# Reading a Minibinder Interface, Mutant by Mutant

The target is a bacterial DUF2237 domain-containing protein, and the binder is a 63-residue minibinder.

Target sequence: MKQNLLGEPLQTCSHMPLTGFYRDGLCRTDEHDRGRHVVCAQMTEHFLDFSKAQGNDLSTPIQPHFPGLKPGDFWCLCALRWIEAYQAGLAPKIRFAATDQALLQYIDMASLRPYALDIN

Starting binder, the first parent sequence: QTEAEKQKKQLVKAFKNQGKFMKKMNFPKEDVKEFENAIKQLKKAKTLEEYNAAYEELRKFAK

This is the structural model for those sequences.
């Protein structure tokens, strides 16, 4: 039902860490998800440091609600937080198959393409 | 309780910063107000149930 950036059914982003607005591993969104947790991104040290500096600390666990992220982890990022990093040149790469097509409401495919982990 | 209070103080500070981000990015005023009200509920929470309810409201906009 939900479609990814490839026009295909949305794939799972990550179960470990368990991500998604509904904590079901899917970067899917609806009207309850005001943050638009749609971007399946692979964490890097540079992005995590940048995000912390911007007031969005993703590295520190908040048990039981938030696991804390490390480089290499996949997480469903809020769309505008990914865009913030993109504008700064520090955006992490994304898994298109696990990213909700709703991201295209914020940024075009041409801008996203260099960040894809999963297109040939 | 003391460890929970430390975590709560750190969270309140972090979520206030998220609120500034939401204003910068022109989130609807209703969303900003809802978020700010949830920060107040987190700050004054005295039970685990109150804390978790406030956190779940805040999570709609962050992380």
């Amino acid at each position: 039902m939900k479609q990814n950036l490839l026009g295909e059914p949305l794939q799972t982003c990550s179960h470990m860490p368990l991500t998604g607005f509904y904590r079901d591993g899917l970067c899917r969104t609806d009207e309850h998800d005001r943050g638009r947790h749609v971007v399946c991104a692979q964490m890097t040290e540079h992005f995590l440091d940048f995000s912390k500096a911007q007031g969005n600390d993703l590295s520190t666990p908040i048990q039981p609600h938030f696991p804390g992220l490390k480089p290499g982890d996949f997480w469903c990022l809020c769309a505008l937080r990914w865009i913030e990093a993109y504008q700064a040149g520090l955006a992490p790469k994304i898994r298109f198959a696990a990213t909700d097509q709703a991201l295209l409401q914020y940024i075009d495919m041409a801008s996203l393409r260099p960040y894809a982990l999963d297109i040939n | 309780q003391t460890e929970a209070e430390k975590q709560k103080k750190q969270l309140v500070k972090a979520f206030k910063n998220q609120g500034k981000f939401m204003k910068k990015m022109n989130f609807p005023k209703e969303d900003v107000k809802e978020f700010e009200n949830a920060i107040k509920q987190l700050k004054k929470a005295k039970t685990l149930e109150e804390y978790n309810a406030a956190y779940e409201e805040l999570r709609k906009f962050a992380k």

Every structure here is computed, and each verdict on binding rests on a model's prediction of the interface, not on a measurement.

## Helix 3 and the C-terminal tail

Weaker or stronger: the binder with F61I/K63H? In the parent sequence, Phe61 packs on target Arg34. The Lys63 side chain hydrogen-bonds to the backbone of target Asp57 and lies against Ile62 and Phe66, while its own backbone bonds to Trp75.

Result: Weaker, by a wide predicted margin, so the parent sequence stands. Ile61 still meets Arg34, and His63 keeps Phe66 and the Trp75 bond but loses Asp57 and Ile62. Binder Lys60 also loses a backbone bond to Arg34. One possible reason is that isoleucine lacks the aromatic face that can sit well against a positive charge.

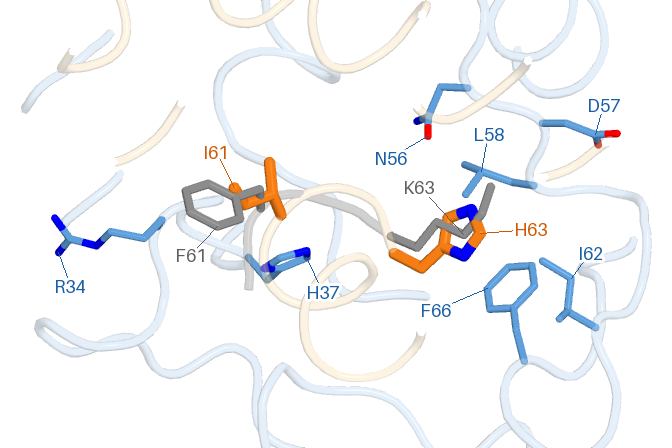
F61I and K63H near target Arg34, Asp57, Ile62 and Phe66, with the old side chains gray, the new ones orange and the target blue. Each close-up shows one of several predicted models, with close polar atoms joined by dashes; the text goes by what most predictions agree on, which may be fewer bonds.

Is binding to the target preserved, improved, or reduced following Y55W/R59G? Tyr55 packs on target His65. The Arg59 side chain hydrogen-bonds to the backbone of target Phe21 and packs on Arg23, despite the like charge.

Result: Reduced, and strongly, in the prediction; the parent sequence is kept. The binder settles in a shifted pose. Trp55 only grazes target Gly55, Gly59 touches nothing steadily, and binder Phe21 trades Leu80 and Arg81 for Gln87. Glycine has no side chain to replace arginine's contacts, which probably contributes.

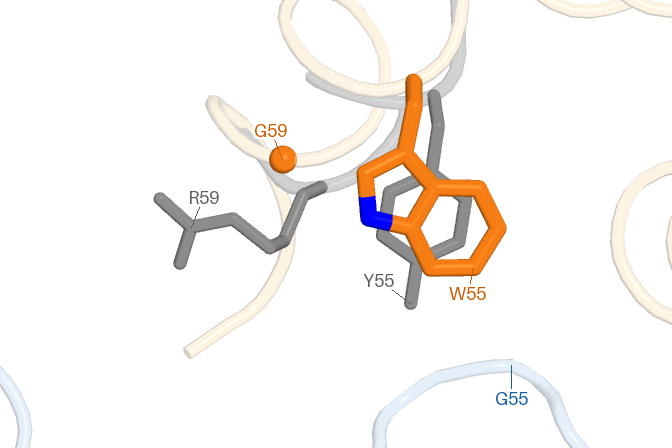
Y55W and R59G near target Gly55, with the old binder laid onto the new pose.

## From helix 1 across to helix 3

What happens to affinity for the target when F21A/F27I/D31E/E34L is introduced into the binder? Phe21 packs on target Leu80, Arg81 and Glu84, and Phe27 on Leu80. Asp31 and Glu34 both form salt bridges with Arg34, and Asp31 also packs on it.

Result: Affinity falls steeply, according to the prediction, and the parent sequence remains. The model finds no pose it can trust, so there are no new contacts to interpret. Alanine offers Leu80 far less nonpolar surface than phenylalanine does, a plausible part of the cost, but four mutations are entangled here.

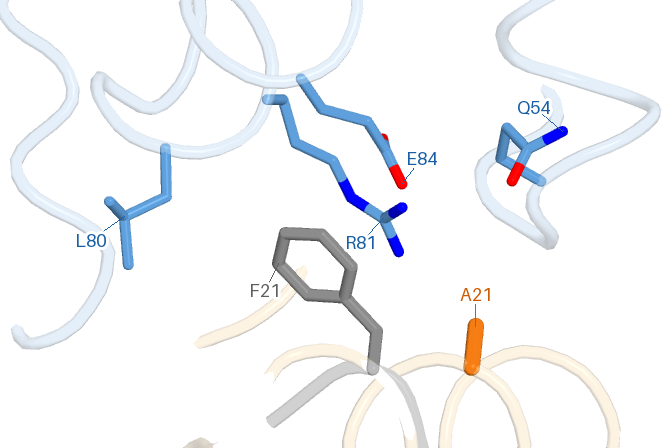
F21A near target Gln54, Leu80, Arg81 and Glu84.

What would you expect if N17D/E56G/R59E/A62L were applied to the binder and then tested against the target? Asn17 brushes target Gly55 and Glu56 brushes His65. Arg59 holds the Phe21 backbone and packs on Arg23, and the backbone of Ala62 bonds to His37.

Result: Expect much weaker binding, on the model's evidence; the parent sequence stays. The pose moves. Asp17 and Gly56 make no steady contact, Glu59 barely reaches Ile62, and Leu62 packs on Arg81 while its backbone bond to His37 disappears. By charge alone, Glu59 might have suited Arg23, yet no such contact forms. Leucine's extra bulk at 62 may disturb the tail, though no mutant isolates it.

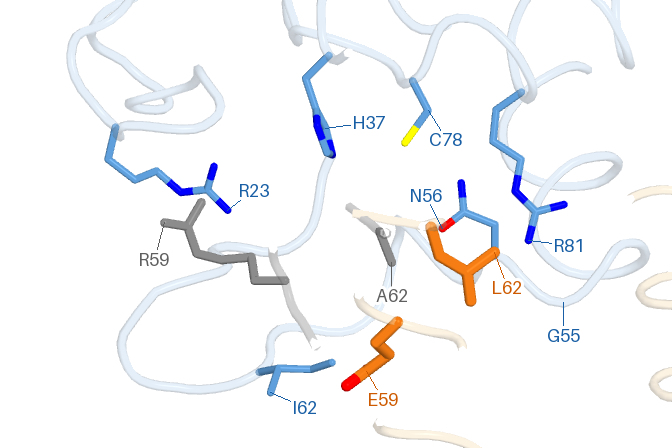
R59E and A62L near target Arg23, His37, Ile62 and Arg81.

## The loop at residue 27 and its partners

Weaker or stronger: the binder with F27Y/K63L? Phe27 packs on target Leu80. Lys63 has its side-chain bond to the Asp57 backbone, its packing on Ile62 and Phe66, and its backbone bond to Trp75.

Result: Stronger, the model predicts, and both mutations enter the parent sequence. Tyr27 still packs on Leu80. Leu63 keeps Phe66 and the Trp75 bond, but gives up Asp57 and Ile62. A likely reason is that nonpolar leucine suits Phe66 better than a charged lysine does.

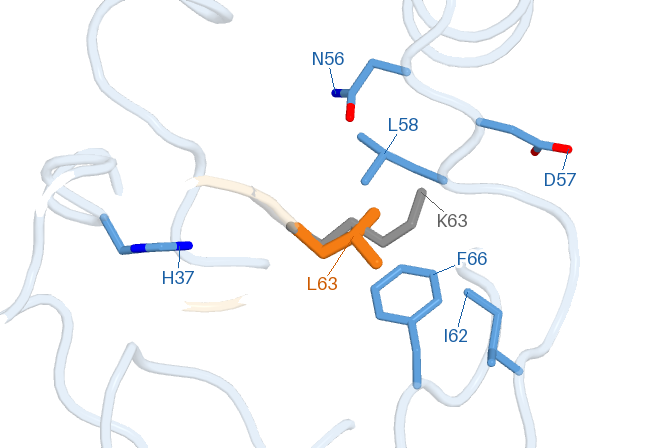
K63L near target His37, Asp57, Ile62 and Phe66.

Is binding to the target preserved, improved, or reduced following L11Q/Q18N/Y27A/R59F? Leu11 packs on target Ile62, Gln18 hydrogen-bonds to Arg81, and Tyr27 packs on Leu80. Arg59 holds the Phe21 backbone and packs on Arg23.

Result: Preserved, as far as the prediction can tell, so the parent sequence does not change. Gln11 still meets Ile62 and Asn18 still bonds to Arg81. Ala27 loses its contact, while Phe59 packs on Ile62, His65 and Phe66. Those new nonpolar contacts may offset what is lost at 27 and 59.

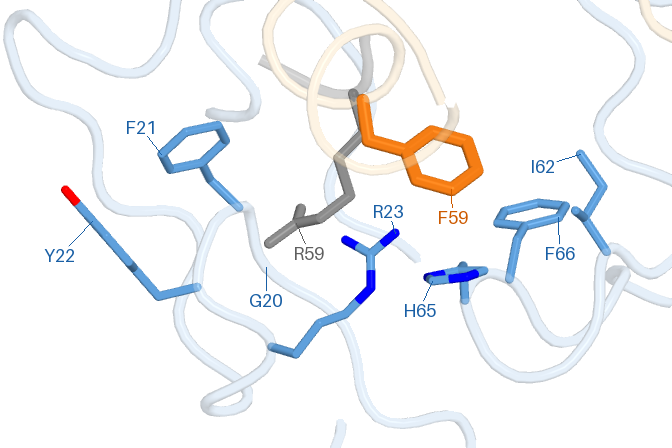
R59F near target Phe21, Arg23, Ile62, His65 and Phe66.

What happens to affinity for the target when F21R/Y55W/E56L/R59L is introduced into the binder? Phe21 packs on target Leu80, Arg81 and Glu84. Tyr55 packs on Ile62 and His65, Glu56 grazes His65, and Arg59 makes its usual contacts with Phe21 and Arg23.

Result: Affinity falls sharply in the prediction, and the parent sequence is retained. Arg21 gains a salt bridge with Glu84 but leaves Leu80 and Arg81. Trp55 keeps only Ile62, while Leu56 and Leu59 both pack on His65. Elsewhere, Asn52 loses its hydrogen bond to His65. The new salt bridge probably cannot repay the lost nonpolar contact with Leu80.

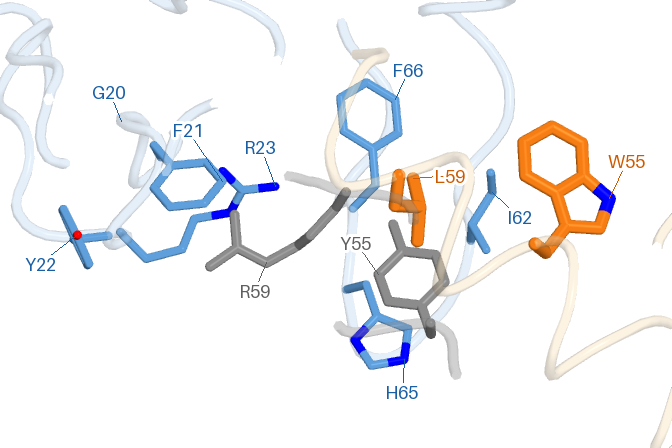
Y55W and R59L near target Phe21, Arg23, Ile62, His65 and Phe66.

What would you expect if Y27F/A62S were applied to the binder and then tested against the target? Tyr27 packs on target Leu80, and the Ala62 backbone bonds to His37.

Result: Expect far weaker binding, if the model is right; the parent sequence holds. Phe27 now touches Arg36, Leu80 and Tyr106, and Ser62 keeps the backbone bond. The pose shifts, however: Asp31 no longer packs on Arg34, and Leu11 loses Ile62. The contacts at the two mutated positions do not explain the drop.

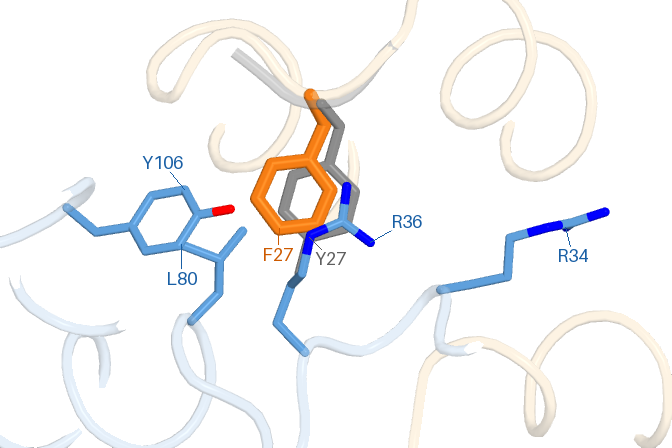
Y27F near target Arg34, Arg36, Leu80 and Tyr106, with the old binder laid onto the new pose.

Weaker or stronger: the binder with Y27K/E34D/A62I/L63K? Tyr27 packs on target Leu80 and Glu34 pairs with Arg34. The Ala62 backbone bonds to His37. Leu63 packs on Phe66, with a backbone bond to Trp75.

Result: Weaker, with a large predicted loss, and the parent sequence stays. No pose is reliable enough to show new contacts. Lysine at 27 would bring a charge to nonpolar Leu80, which may hurt, but the four mutations cannot be separated.

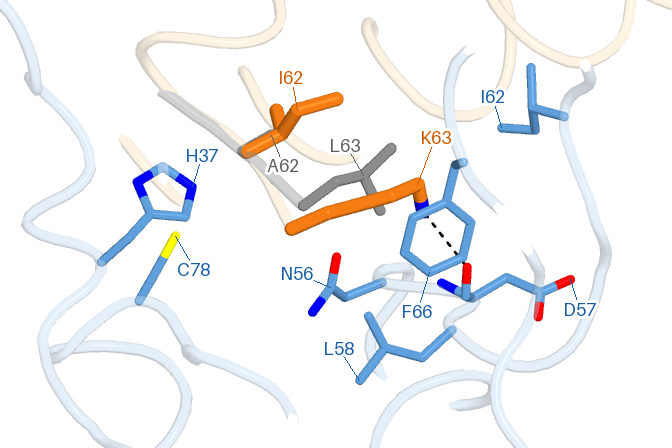
A62I and L63K near target His37, Asp57, Ile62 and Phe66.

## Helix 1 against target Leu80, Arg81 and Glu84

Is binding to the target preserved, improved, or reduced following F21L/R59Q? Phe21 packs on target Leu80, Arg81 and Glu84. Arg59 bonds to the Phe21 backbone and packs on Arg23.

Result: Reduced, heavily, by the model's reckoning; the parent sequence is unchanged. Again no dependable pose emerges. Leucine is nonpolar but lacks the aromatic ring, which may matter beside Arg81. The share owed to Gln59 is unknown.

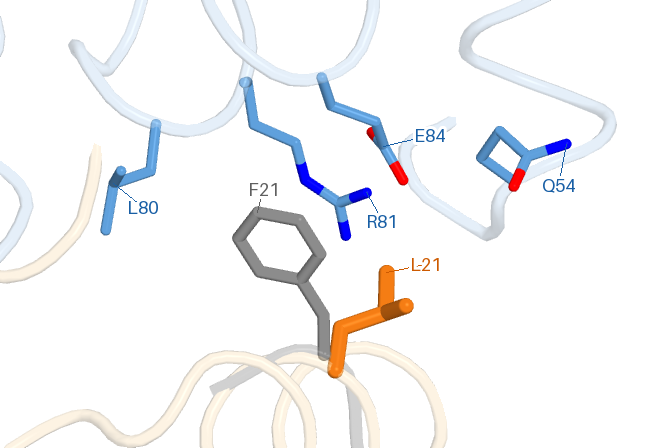
F21L near target Gln54, Leu80, Arg81 and Glu84, with the variant laid onto the earlier design's pose.

What happens to affinity for the target when F21H/E34S is introduced into the binder? Phe21 has the same three partners, and Glu34 forms its salt bridge with target Arg34.

Result: Affinity falls clearly, though only as a prediction, and the parent sequence is kept. His21 retains all three partners and adds hydrogen bonds to Arg81 and Glu84. Ser34 touches nothing steadily, and Asn52 loses His65. Serine carries no charge to pair with Arg34, a likely cost that the new bonds do not cover.

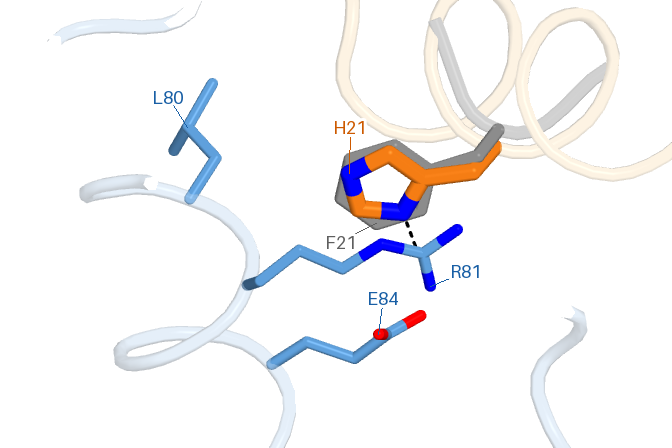
F21H near target Leu80, Arg81 and Glu84.

What would you expect if Q18T/Y27W were applied to the binder and then tested against the target? Gln18 hydrogen-bonds to target Arg81, and Tyr27 packs on Leu80.

Result: Expect much weaker binding, the prediction says; the parent sequence remains. Thr18 keeps its bond to Arg81, and Trp27 packs on both Arg34 and Leu80. Meanwhile Asp31 stops packing on Arg34. The bulky tryptophan may be crowding it out.

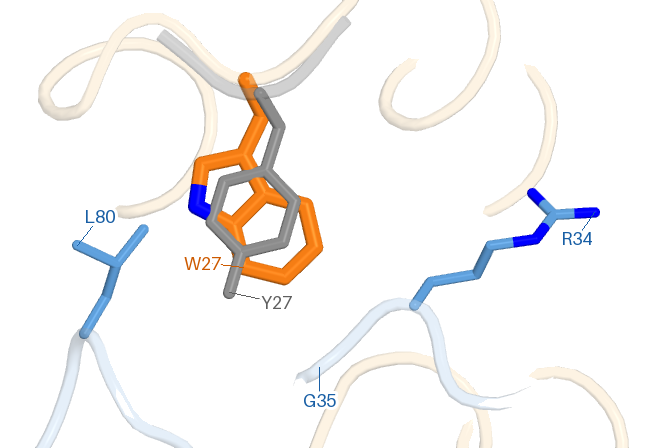
Y27W near target Arg34, Gly35 and Leu80.

## Around target Arg34

Weaker or stronger: the binder with D31Y/K60W? Asp31 packs on target Arg34 and forms a salt bridge with it. Lys60 packs on target Phe21, and its backbone bonds to the backbones of Arg34 and Gly35.

Result: Weaker, by a plain predicted margin, so the parent sequence stands. Tyr31 still packs on Arg34. Trp60 packs on Phe21 and Arg34 and keeps the backbone bonds. What is missing is the negative charge at 31, the probable reason that more packing does not help.

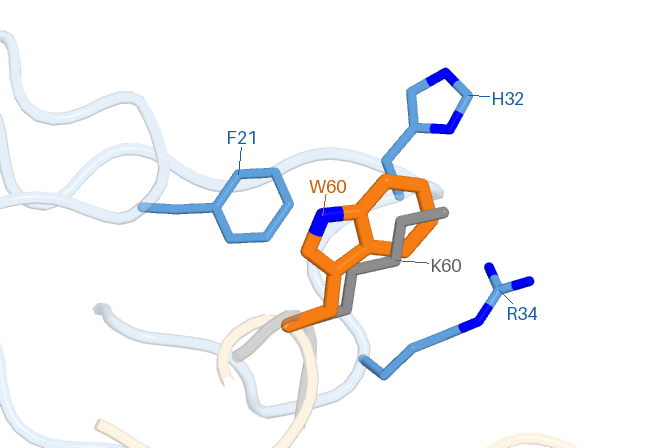
K60W near target Phe21, His32 and Arg34.

## Along helix 1

Is binding to the target preserved, improved, or reduced following V12E/M25F/K29E/I39E? Met25 packs on target Leu80. Val12, Lys29 and Ile39 have no steady target contact.

Result: Improved, in the prediction, and all four mutations join the parent sequence. Phe25 packs on Leu80 and also Glu84. The three new glutamates touch nothing steadily. The Tyr55 side chain gains a bond to the His65 backbone, while Arg59 stops packing on Arg23. The aromatic ring's wider contact is a reasonable explanation, but the glutamates' share is unknown.

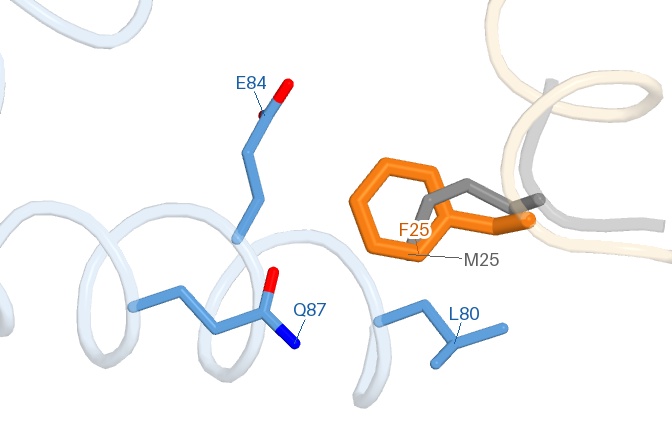
M25F near target Leu80, Glu84 and Gln87.

What happens to affinity for the target when Q7L/N17D is introduced into the binder? Gln7 skims target Gln63, Pro64 and His65, and Asn17 skims Gly55.

Result: Affinity rises, the model suggests, and both mutations are carried forward in the parent sequence. Leu7 lightly touches Ile62, Gln63 and His65, and Asp17 now packs on Gly55. The Gln10 side chain bonds to the Pro61 backbone, Tyr55 adds Phe66, and Arg59 regains Arg23. Leu11 loses Ile62. A nonpolar Leu7 beside Ile62 is a sensible partial reason.

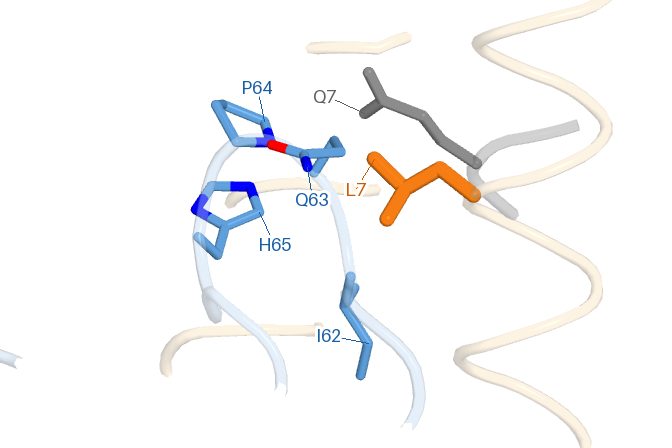
Q7L near target Ile62, Gln63, Pro64 and His65.

What would you expect if Q18Y/F21Y were applied to the binder and then tested against the target? Gln18 hydrogen-bonds to target Arg81, and Phe21 packs on Leu80, Arg81 and Glu84.

Result: Expect far weaker binding, judging by the prediction; the parent sequence is kept. Tyr18 keeps its bond and also packs on Asn56 and Arg81. Tyr21 bonds to the Arg81 backbone but loses Glu84. Tyrosine's added polar group may suit this spot poorly, yet the contacts do not account for so large a drop.

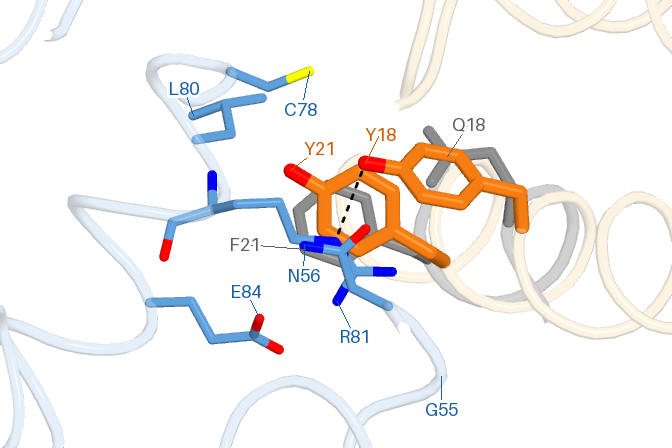
Q18Y and F21Y near target Asn56, Leu80, Arg81 and Glu84.

## Helix 3 beside target His65 and Arg34

Weaker or stronger: the binder with Y55T/K60E? Tyr55 packs on target His65 and Phe66. The Lys60 backbone bonds to those of Arg34 and Gly35, with its like charge close to Arg34.

Result: Weaker, clearly so in the prediction, and the parent sequence stays. Thr55 packs on Ile62 and His65 but loses Phe66. Glu60 packs on target Phe21, and the backbone bonds at 60 vanish. Threonine is smaller and has no ring to offer Phe66, a likely part of the loss.

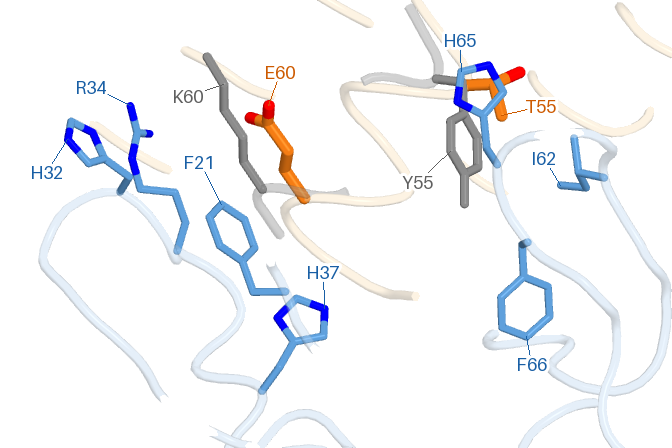
Y55T and K60E near target Phe21, Arg34, Ile62, His65 and Phe66.

## The best design

The best design overall is the last parent sequence, which carries Q7L/V12E/N17D/M25F/F27Y/K29E/I39E/K63L. Its predicted binding is far stronger than that of the starting binder.

Final binder: QTEAEKLKKQLEKAFKDQGKFMKKFNYPEEDVKEFENAEKQLKKAKTLEEYNAAYEELRKFAL

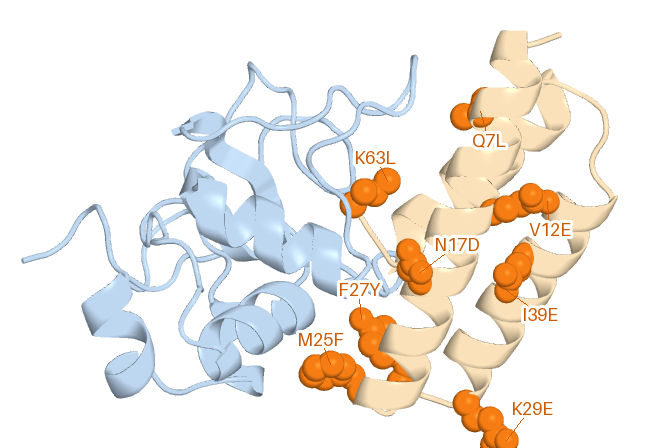
The whole final complex, with the target pale blue, the binder pale orange and the side chains that differ from the start shown as orange spheres.

## What this target wants from a binder

The predictions favor an aromatic patch on target Leu80. Binder position 21 should stay phenylalanine: alanine, arginine, leucine, histidine and tyrosine all came out worse, though always alongside other mutations. Phenylalanine at 25 also looks favorable. Position 27 is less certain. Tyrosine sits in the best design, yet alanine was tolerated in one combination.

Target Arg34 calls for negative charge. Keep Asp31 and Glu34, since every mutant that altered either was predicted weaker, and avoid uncharged replacements there. Phe61 also packs on this arginine.

Near target Ile62, His65 and Phe66, the predictions favor leucine at 63, tyrosine at 55 and probably leucine at 7. Tryptophan or threonine at 55 appeared only in weaker mutants. Arg59 is a sound default, but phenylalanine held level in one combination, so arginine is not strictly required.

Some contacts come from the binder's backbone, at positions 60, 62 and 63. Small Ala62 is the safest choice there, as leucine, isoleucine and serine all featured in large predicted losses. Gln18 supplies a hydrogen bond to Arg81 that asparagine can also make.

Above all, avoid judging a mutation by its new contacts alone. Several mutants gained packing or hydrogen bonds and were still predicted weaker. Because the mutations were always combined, each of these preferences is a lead to test singly.